# Side-chain recognition between a nanobody and phosphoribosyl-AMP cyclohydrolase

Target, phosphoribosyl-AMP cyclohydrolase: MSEITSELIEAAQQAWGNGIVRIAAAHTAGENYEQVAHDHVTTLYAYGLTPVLFKPTLAAEVQFRSTFDEALSYFVATNNACPEDKGFAIKGWTAVRFENVDILTEGTVGMAMGNYFFTTPEGDEVKVEYSFGYLLDDEGNVRINLHHSSMPYAP

Starting nanobody, numbered sequentially: QLQLVESGGGLVQAGGSLRLSCTASGSALVMGWFRQGPGKEREFVAVIYIRVGKTYYVDSVKGRFTISRDNAKNTLYLQMNSLKSEDTAVYYCAAKTTLKSPEFDYWGKGTRVTVSS

Here is the predicted structure of the unmutated complex.
Amino acid sequence: MSEITSELIEAAQQAWGNGIVRIAAAHTAGENYEQVAHDHVTTLYAYGLTPVLFKPTLAAEVQFRSTFDEALSYFVATNNACPEDKGFAIKGWTAVRFENVDILTEGTVGMAMGNYFFTTPEGDEVKVEYSFGYLLDDEGNVRINLHHSSMPYAP
Amino acid sequence: QLQLVESGGGLVQAGGSLRLSCTASGSALVMGWFRQGPGKEREFVAVIYIRVGKTYYVDSVKGRFTISRDNAKNTLYLQMNSLKSEDTAVYYCAAKTTLKSPEFDYWGKGTRVTVSS
């Protein structure tokens, strides 16, 4: 089994960003966006393989999304697992770009911290902070096992 | 109240090309094309985010159809190349001004495209 590399992590970040855009596009087009989001979480997160530590930016009541259904609810708000959710991924994001501060790897695990920028339908960018943890699964695919996301501090 | 008027439909042989137009009476956030073939549900064909120009297509038309817009004229286009008999449908222009729902709010009356073999 290979070791995790910065290149693999960057590819996982690209896949994650493209996945958000794909979910948003499906919603915009009136297509089955929940299925696209289901596949996104299934493919990119480690739910069902290891515990996943997920605190997304907009989660206020159920802050920590410990289950697959709670994570899916955050992205598309279709399953009532977390009634507070409005669907982060169905806001029409047209692009996501990453700017890593650094990527650290050790054996089959890694982590990254930085900013990602979500492009609105109007062409503006929304700056958000991330901390990601990653691991390699048995098939050699990179999976997210930690995701903390927040807005930059605003006093 | 946004009004959408399609034009450019007609009869064309398989392998041929056709360009559809849709004139809008005002601005929208997203515009797109849908189609309804004989005995079928209306289906998504292509959408464009008007401001940023980002486009999305149903898989069956990728590489053959191109959606575009002329914002100065409030006009949406669908260039259809390499047409197949299964592309036969009434084509609808649609628009939405919000993303609170997956549904499109404004619809044209449609323009018929018939692809003969």
């Amino acid at each position: 089994m290979s070791e995790i590399t910065s290149e693999l992590i960057e590819a996982a970040q690209q896949a994650w960003g493209n996945g958000i855009v794909r979910i948003a596009a499906a919603h915009t087009a009136g297509e089955n966006y929940e299925q696209v989001a289901h596949d996104h979480v299934t493919t990119l997160y480690a739910y069902g393989l290891t515990p996943v530590l997920f605190k997304p930016t907009l989660a206020a009541e159920v802050q920590f999304r410990s289950t697959f259904d709670e994570a899916l609810s955050y992205f598309v708000a279709t399953n009532n697992a977390c009634p507070e959710d409005k669907g982060f991924a169905i806001k029409g994001w047209t692009a996501v770009r990453f700017e890593n501060v650094d990527i650290l790897t050790e054996g089959t695990v890694g982590m990254a911290m930085g900013n990602y920028f979500f492009t609105t339908p109007e062409g503006d960018e929304v700056k958000v902070e991330y901390s990601f943890g990653y691991l390699l699964d048995d098939e050699g695919n990179v999976r997210i096992n930690l995701h903390h996301s927040s807005m930059p501090y605003a006093p | 109240q946004l009004q959408l008027v399609e034009s450019g439909g007609g009869l064309v042989q398989a392998g041929g090309s056709l360009r559809l137009s849709c004139t809008a009476s005002g601005s929208a956030l997203v515009m797109g094309w849908f189609r309804q073939g004989p005995g079928k549900e209306r289906e998504f064909v292509a959408v464009i985010y008007i401001r940023v120009g980002k486009t999305y297509y149903v898989d069956s038309v990728k590489g053959r159809f191109t959606i575009s817009r002329d914002n100065a004229k409030n006009t949406l286009y669908l260039q259809m190349n390499s047409l197949k008999s299964e592309d036969t449908a009434v084509y609808y222009c649609a628009a939405k001004t919000t993303l609170k729902s997956p549904e499109f709010d404004y619809w044209g009356k449609g323009t018929r495209v018939t692809v003969s073999s």

None of these binders has been made or assayed, and all structures and binding effects are computed.

## 1. Y49T

The edit Y49T, in the binder's CDR2 loop, brings a large predicted loss. In the parent, Y49 hydrogen-bonds to target T28 and lies against T28, G92, T94 and P121, linking a helix to the neighboring strand and loops. The variant has no reliable bound position, probably because threonine is too short to span this surface.

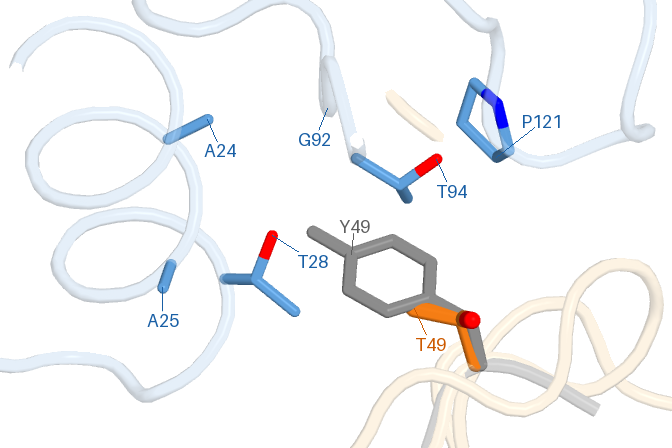
Y49T overlaid on the parent's pose near target T28, G92, T94 and P121, with the old side chain gray, the new one orange and target residues blue. In every panel, a dashed line is a polar contact in that particular model; only those that persist from model to model count as bonds in the text.

## 2. Y49L

With Y49L, predicted affinity falls sharply. Leucine offers more hydrocarbon than threonine to target T28, T94 and P121, yet the binder again cannot be placed with confidence. Hydrophobicity alone seems a poor substitute for the reach and flat face of a ring.

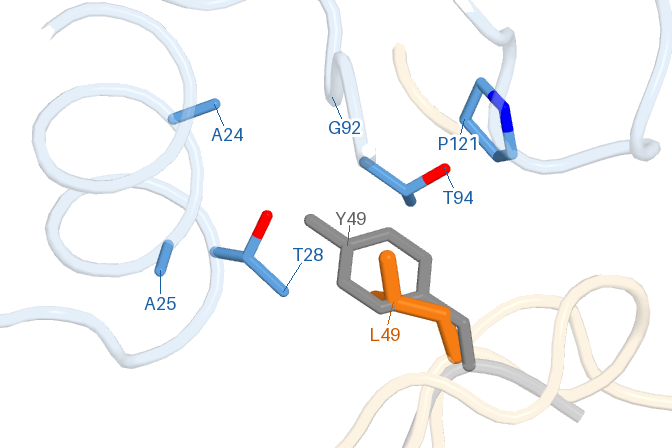
Y49L overlaid on the parent's pose, with target T28, G92, T94 and P121.

## 3. F104G

F104G, in CDR3, is predicted to be neutral, and the parent is retained. Binder F104 touches target A29, whereas glycine makes no lasting contact. Other contacts are redistributed: binder K96 loses its hydrogen bond to the target T28 backbone, and binder V47 and K54 disengage, while binder L29 and L99 gain contact with target E122 and P121, respectively. These shifts may offset one another.

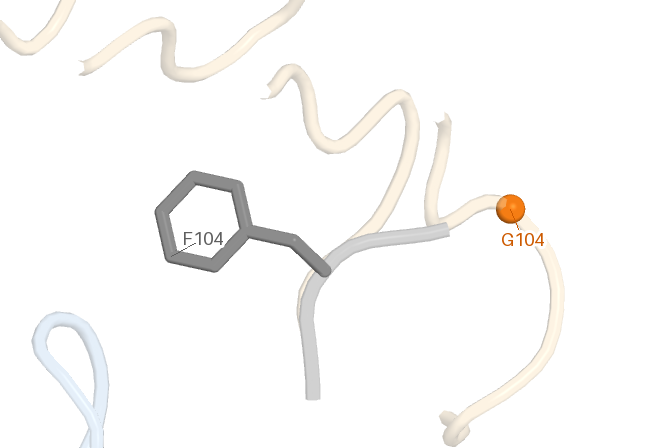
F104G, with the parent overlaid on the variant's pose and no target residue near enough to draw.

## 4. P102Y

The CDR3 variant P102Y ranks far lower than the parent. Tyrosine keeps the proline's contacts with target H27 and Y33 and adds G30, including a hydrogen bond to its backbone, while binder Y56 and L99 shift partners. The contacts do not explain the loss, although proline's rigidity may help to shape the loop.

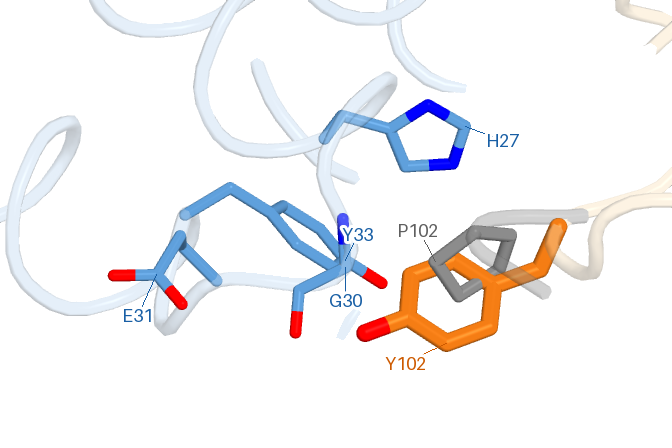
P102Y beside target H27, G30, E31 and Y33.

## 5. K54T

K54T, in CDR2, gives a predicted gain, and this variant becomes the parent. Lysine simply rests against T94 on a target strand; threonine keeps that contact and adds a hydrogen bond to the T94 backbone. A short hydroxyl-bearing side chain plausibly suits an accessible backbone group, since it gives up little flexibility on binding.

Elsewhere, binder Y56 trades target V21 for A26 and A29, binder L99 moves from target T28 to P121, and binder P102 leaves target H27. The gain may therefore reflect more than the new bond.

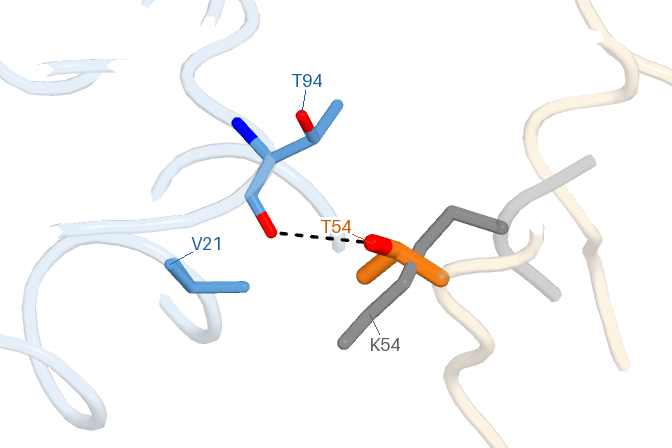
K54T with target V21 and T94.

## 6. Y56F

Y56F, at the far end of CDR2, is predicted to be strongly deleterious. The parent's tyrosine covers A25, A26 and A29 on the target helix. Phenylalanine sits against V21 and A25 instead, and binder T54 loses its hydrogen bond to target T94. The tyrosine hydroxyl has no modelled hydrogen bond to the target, so it may act indirectly by positioning the ring.

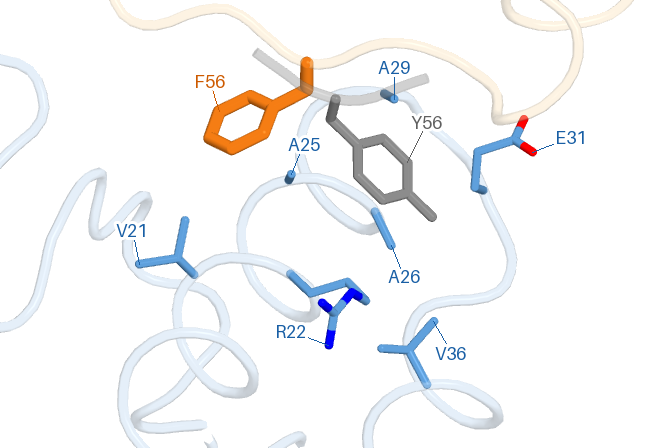
Y56F alongside target V21, A25, A26 and A29.

## 7. Y56M

The Y56M variant is expected to be a much weaker binder. The ring's contacts with target A25, A26 and A29 give way to an uncertain binding geometry. Alanines present a shallow surface, which a flexible methionine probably covers less well than a rigid tyrosine.

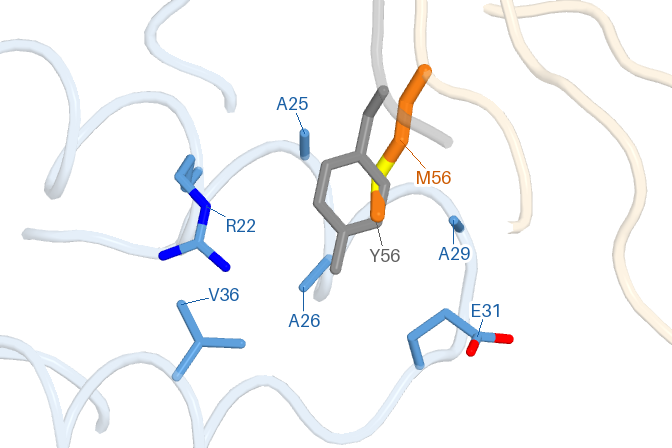
Y56M near target R22, A25, A26 and A29.

## 8. F104Y

For F104Y, the predicted loss is large. Tyrosine contacts target T28 in place of A29 and hydrogen-bonds to its backbone. Meanwhile, binder T54 loses its bond to target T94, and binder Y56 loses target A26. Since glycine is tolerated here in the starting design, the likely problem is that accommodating the added hydroxyl disturbs better interactions elsewhere.

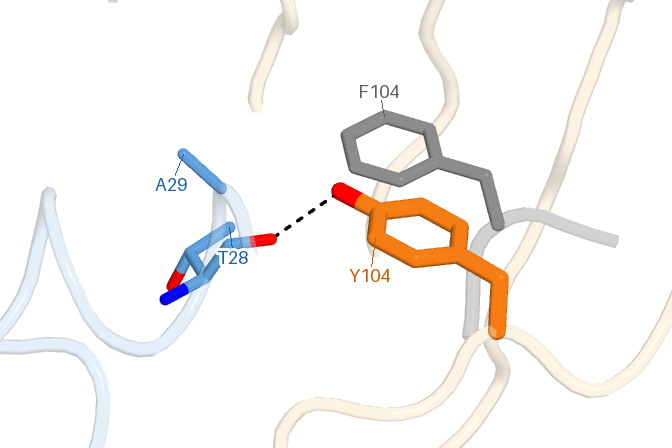
F104Y next to target T28 and A29.

## 9. Y49D

Y49D lowers predicted affinity steeply. The parent's ring touches target T28, T94 and P121, but no dependable complex emerges with aspartate. The edit removes the ring and puts a charge where shedding water would probably be costly.

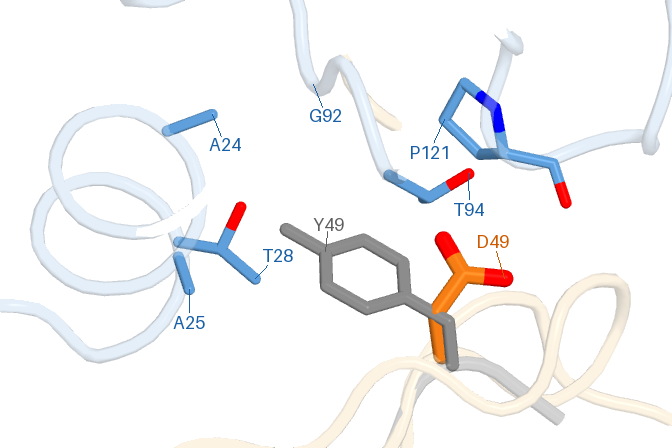
Y49D overlaid on the parent's pose, among target T28, T94 and P121.

## 10. Y49F

The Y49F variant ranks about level with the parent, which keeps its tyrosine. Phenylalanine gives up the hydrogen bond to target T28, but still touches T28, T94 and P121 and adds A25. Set beside the threonine, leucine and aspartate variants, this suggests that the aromatic ring is what matters at binder position 49. The same hydroxyl that appears important at position 56 is dispensable here.

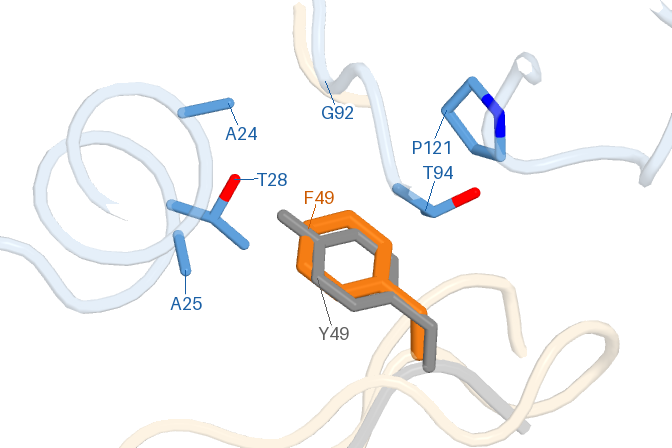
Y49F with target A25, T28, T94 and P121.

## 11. L29W

L29W, in CDR1, is predicted to be highly deleterious. Leucine lies against P121 and E122 in a target loop, whereas the tryptophan variant has no well-defined placement. The indole may be too bulky for the space beside this loop.

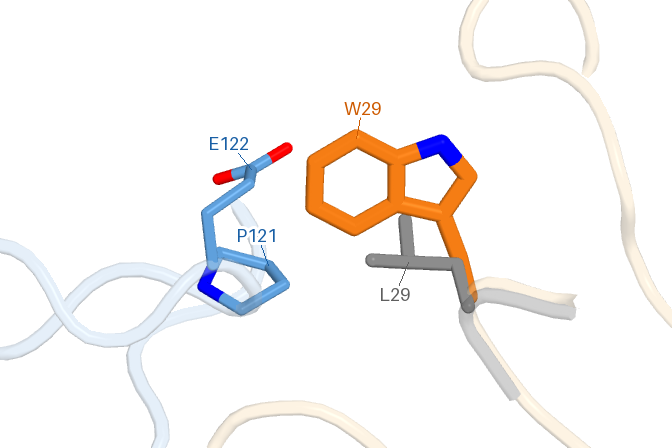
L29W overlaid on the parent's pose, beside target P121 and E122.

## 12. K96Y

With K96Y, at the start of CDR3, the design ranks far lower. The parent's lysine only grazes target T28, yet tyrosine leaves the whole binding arrangement uncertain. So slight a contact cannot account for the result; a rigid ring may crowd the interface or alter the binder's loop.

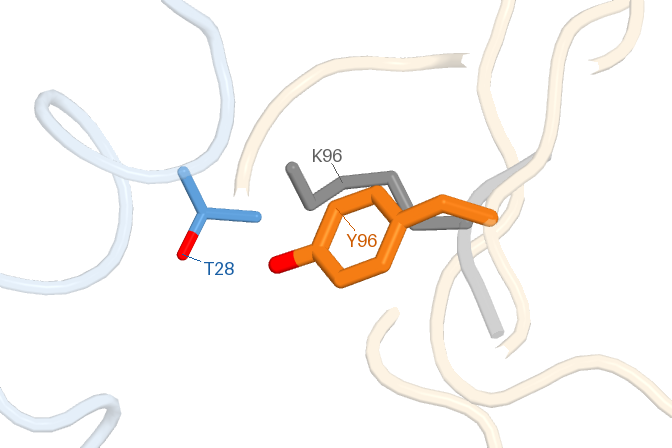
K96Y overlaid on the parent's pose, near target T28.

## 13. V52Q

The CDR2 edit V52Q produces a large predicted loss. Valine rests on target T94, and with glutamine the model finds no convincing bound position. A compact nonpolar group appears to fit this strand better than a longer amide that needs hydrogen-bonding partners.

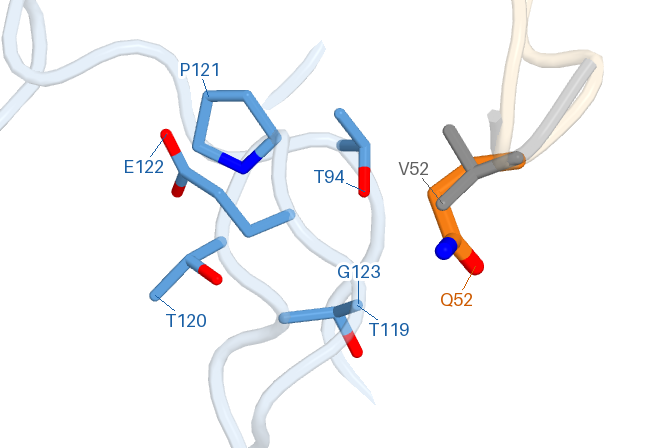
V52Q with target T94 and the segment from T119 to G123.

## 14. T54Q

T54Q is expected to make a much weaker binder. Threonine both touches target T94 and bonds to its backbone, while the glutamine variant cannot be positioned reliably. Glutamine can form hydrogen bonds, as can the original lysine, so threonine's advantage probably lies in holding its polar group at a suitably short distance.

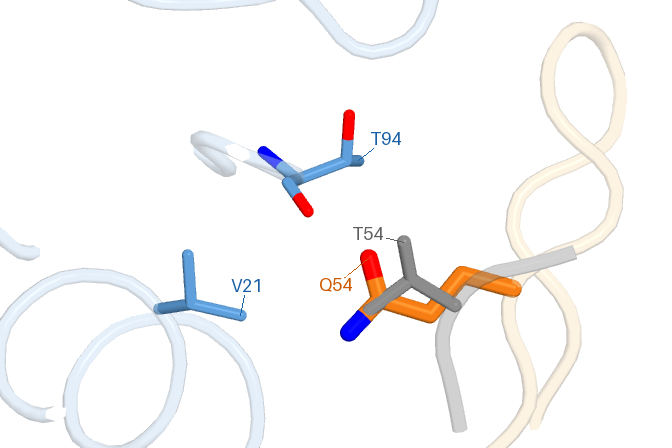
T54Q near target V21 and T94.

## 15. L29I

After L29I, predicted affinity falls far below the parent's. Isoleucine does not maintain leucine's contacts with target P121 and E122. Binder Y49 and P102 gain some contacts, but binder T54 loses its hydrogen bond and binder Y56 loses target A26. The two side chains are isomers, so this result, together with L29W, suggests a need for leucine's shape as well as its size.

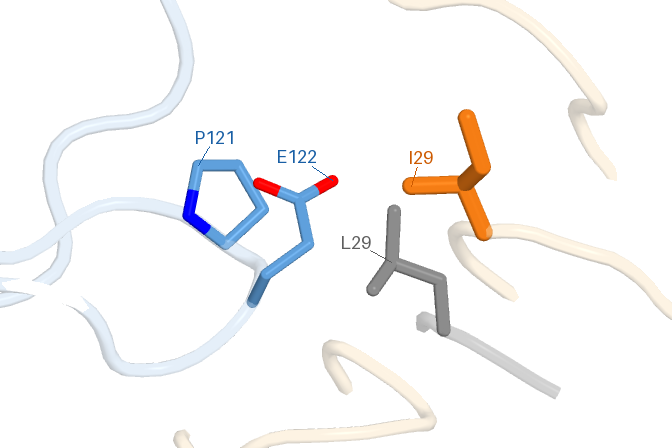
L29I beside target P121 and E122.

## 16. Y56V

The Y56V variant ranks far lower. Tyrosine's coverage of target A25, A26 and A29 is replaced by no trustworthy binding mode, and valine is probably too short to span that patch. With phenylalanine and methionine also disfavored, nonpolar character alone seems insufficient at this position.

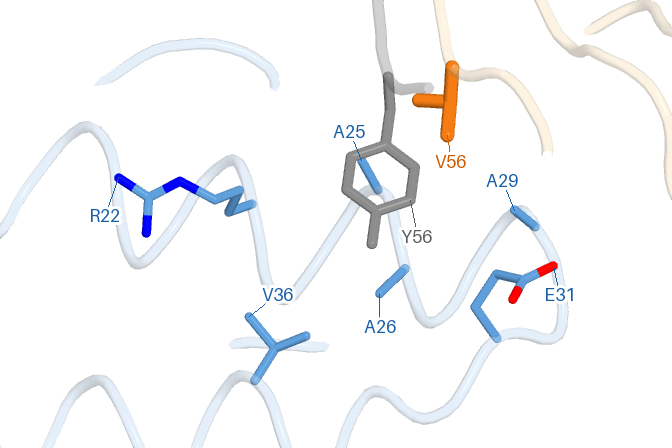
Y56V alongside target R22, A25, A26 and A29.

## 17. V47L

V47L, where the framework leads into CDR2, is predicted to be strongly beneficial, and it joins K54T in the new parent. Valine touches only target A29; leucine reaches both T28 and A29, with no other contacts changing. Its extra carbon probably fills a gap against the helix, where the methyl groups of threonine and alanine make suitable partners for an aliphatic side chain.

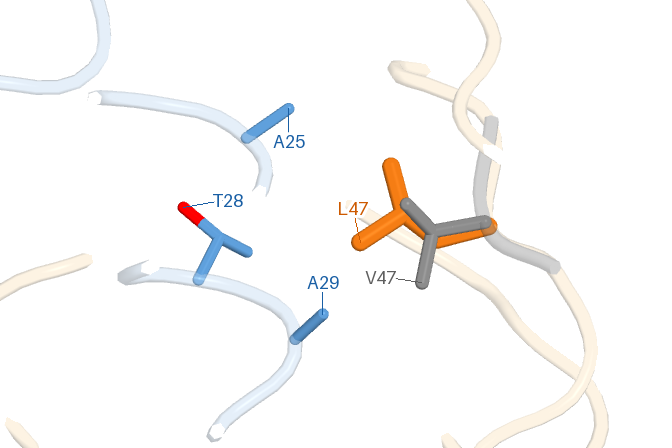
V47L with target A25, T28 and A29.

## 18. K96Q

K96Q brings a predicted loss, and lysine is retained. Both side chains only brush target T28, so the contacts leave the difference unexplained. As tyrosine is also disfavored, lysine's charge or its role within the binder may matter, perhaps because the target is rich in acidic residues.

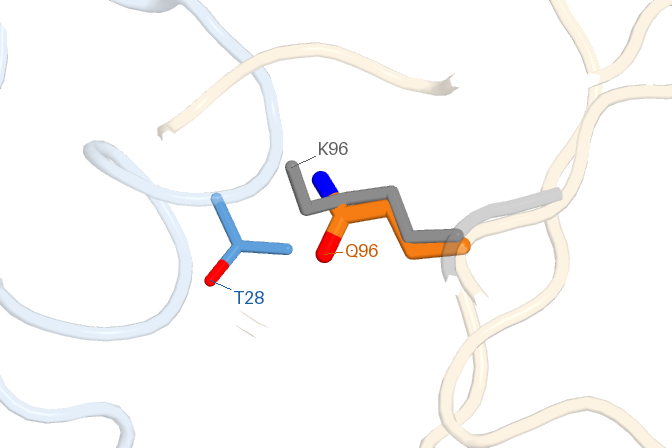
K96Q near target T28.

## The resulting design

The best design carries V47L and K54T and ranks far higher than the starting nanobody.

Final sequence: QLQLVESGGGLVQAGGSLRLSCTASGSALVMGWFRQGPGKEREFVALIYIRVGTTYYVDSVKGRFTISRDNAKNTLYLQMNSLKSEDTAVYYCAAKTTLKSPEFDYWGKGTRVTVSS

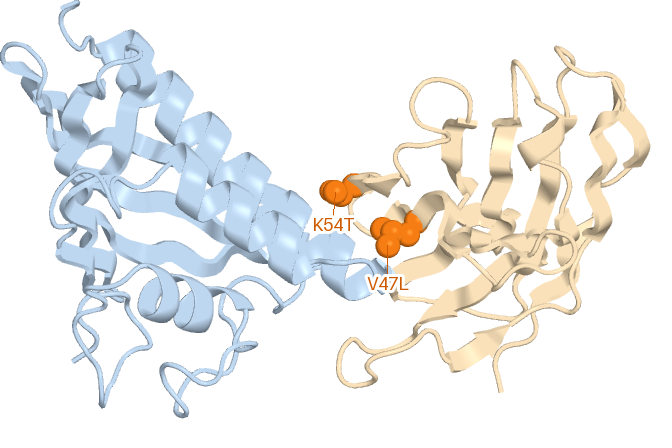
The whole final complex, with the target pale blue, the binder pale orange and the side chains changed by V47L and K54T as orange spheres.

## What the target wants from a binder

The predictions favor close, largely nonpolar coverage of the target helix from A25 to A29. On the binder, this calls for leucine at 47, tyrosine at 56, and either tyrosine or phenylalanine at 49 to bridge from the helix to target T94 and P121. Around target T94, they favor compact binder residues: valine at 52 for packing and threonine at 54 for a hydrogen bond to the backbone. Against target P121 and E122, binder leucine 29 is preferred to isoleucine or tryptophan. Binder V30, F44, R51 and L99 complete the modelled interface, with R51 bonding to the target E122 backbone, but no variant tests them.

The predictions disfavor removing the ring at binder position 49, replacing Y56, and putting glutamine at 52 or 54. They also favor keeping binder K96 and P102, despite their limited contact with the target. An added hydrogen bond is not enough to recommend an edit: tyrosine at binder position 102 or 104 makes one, yet each brings a large predicted loss.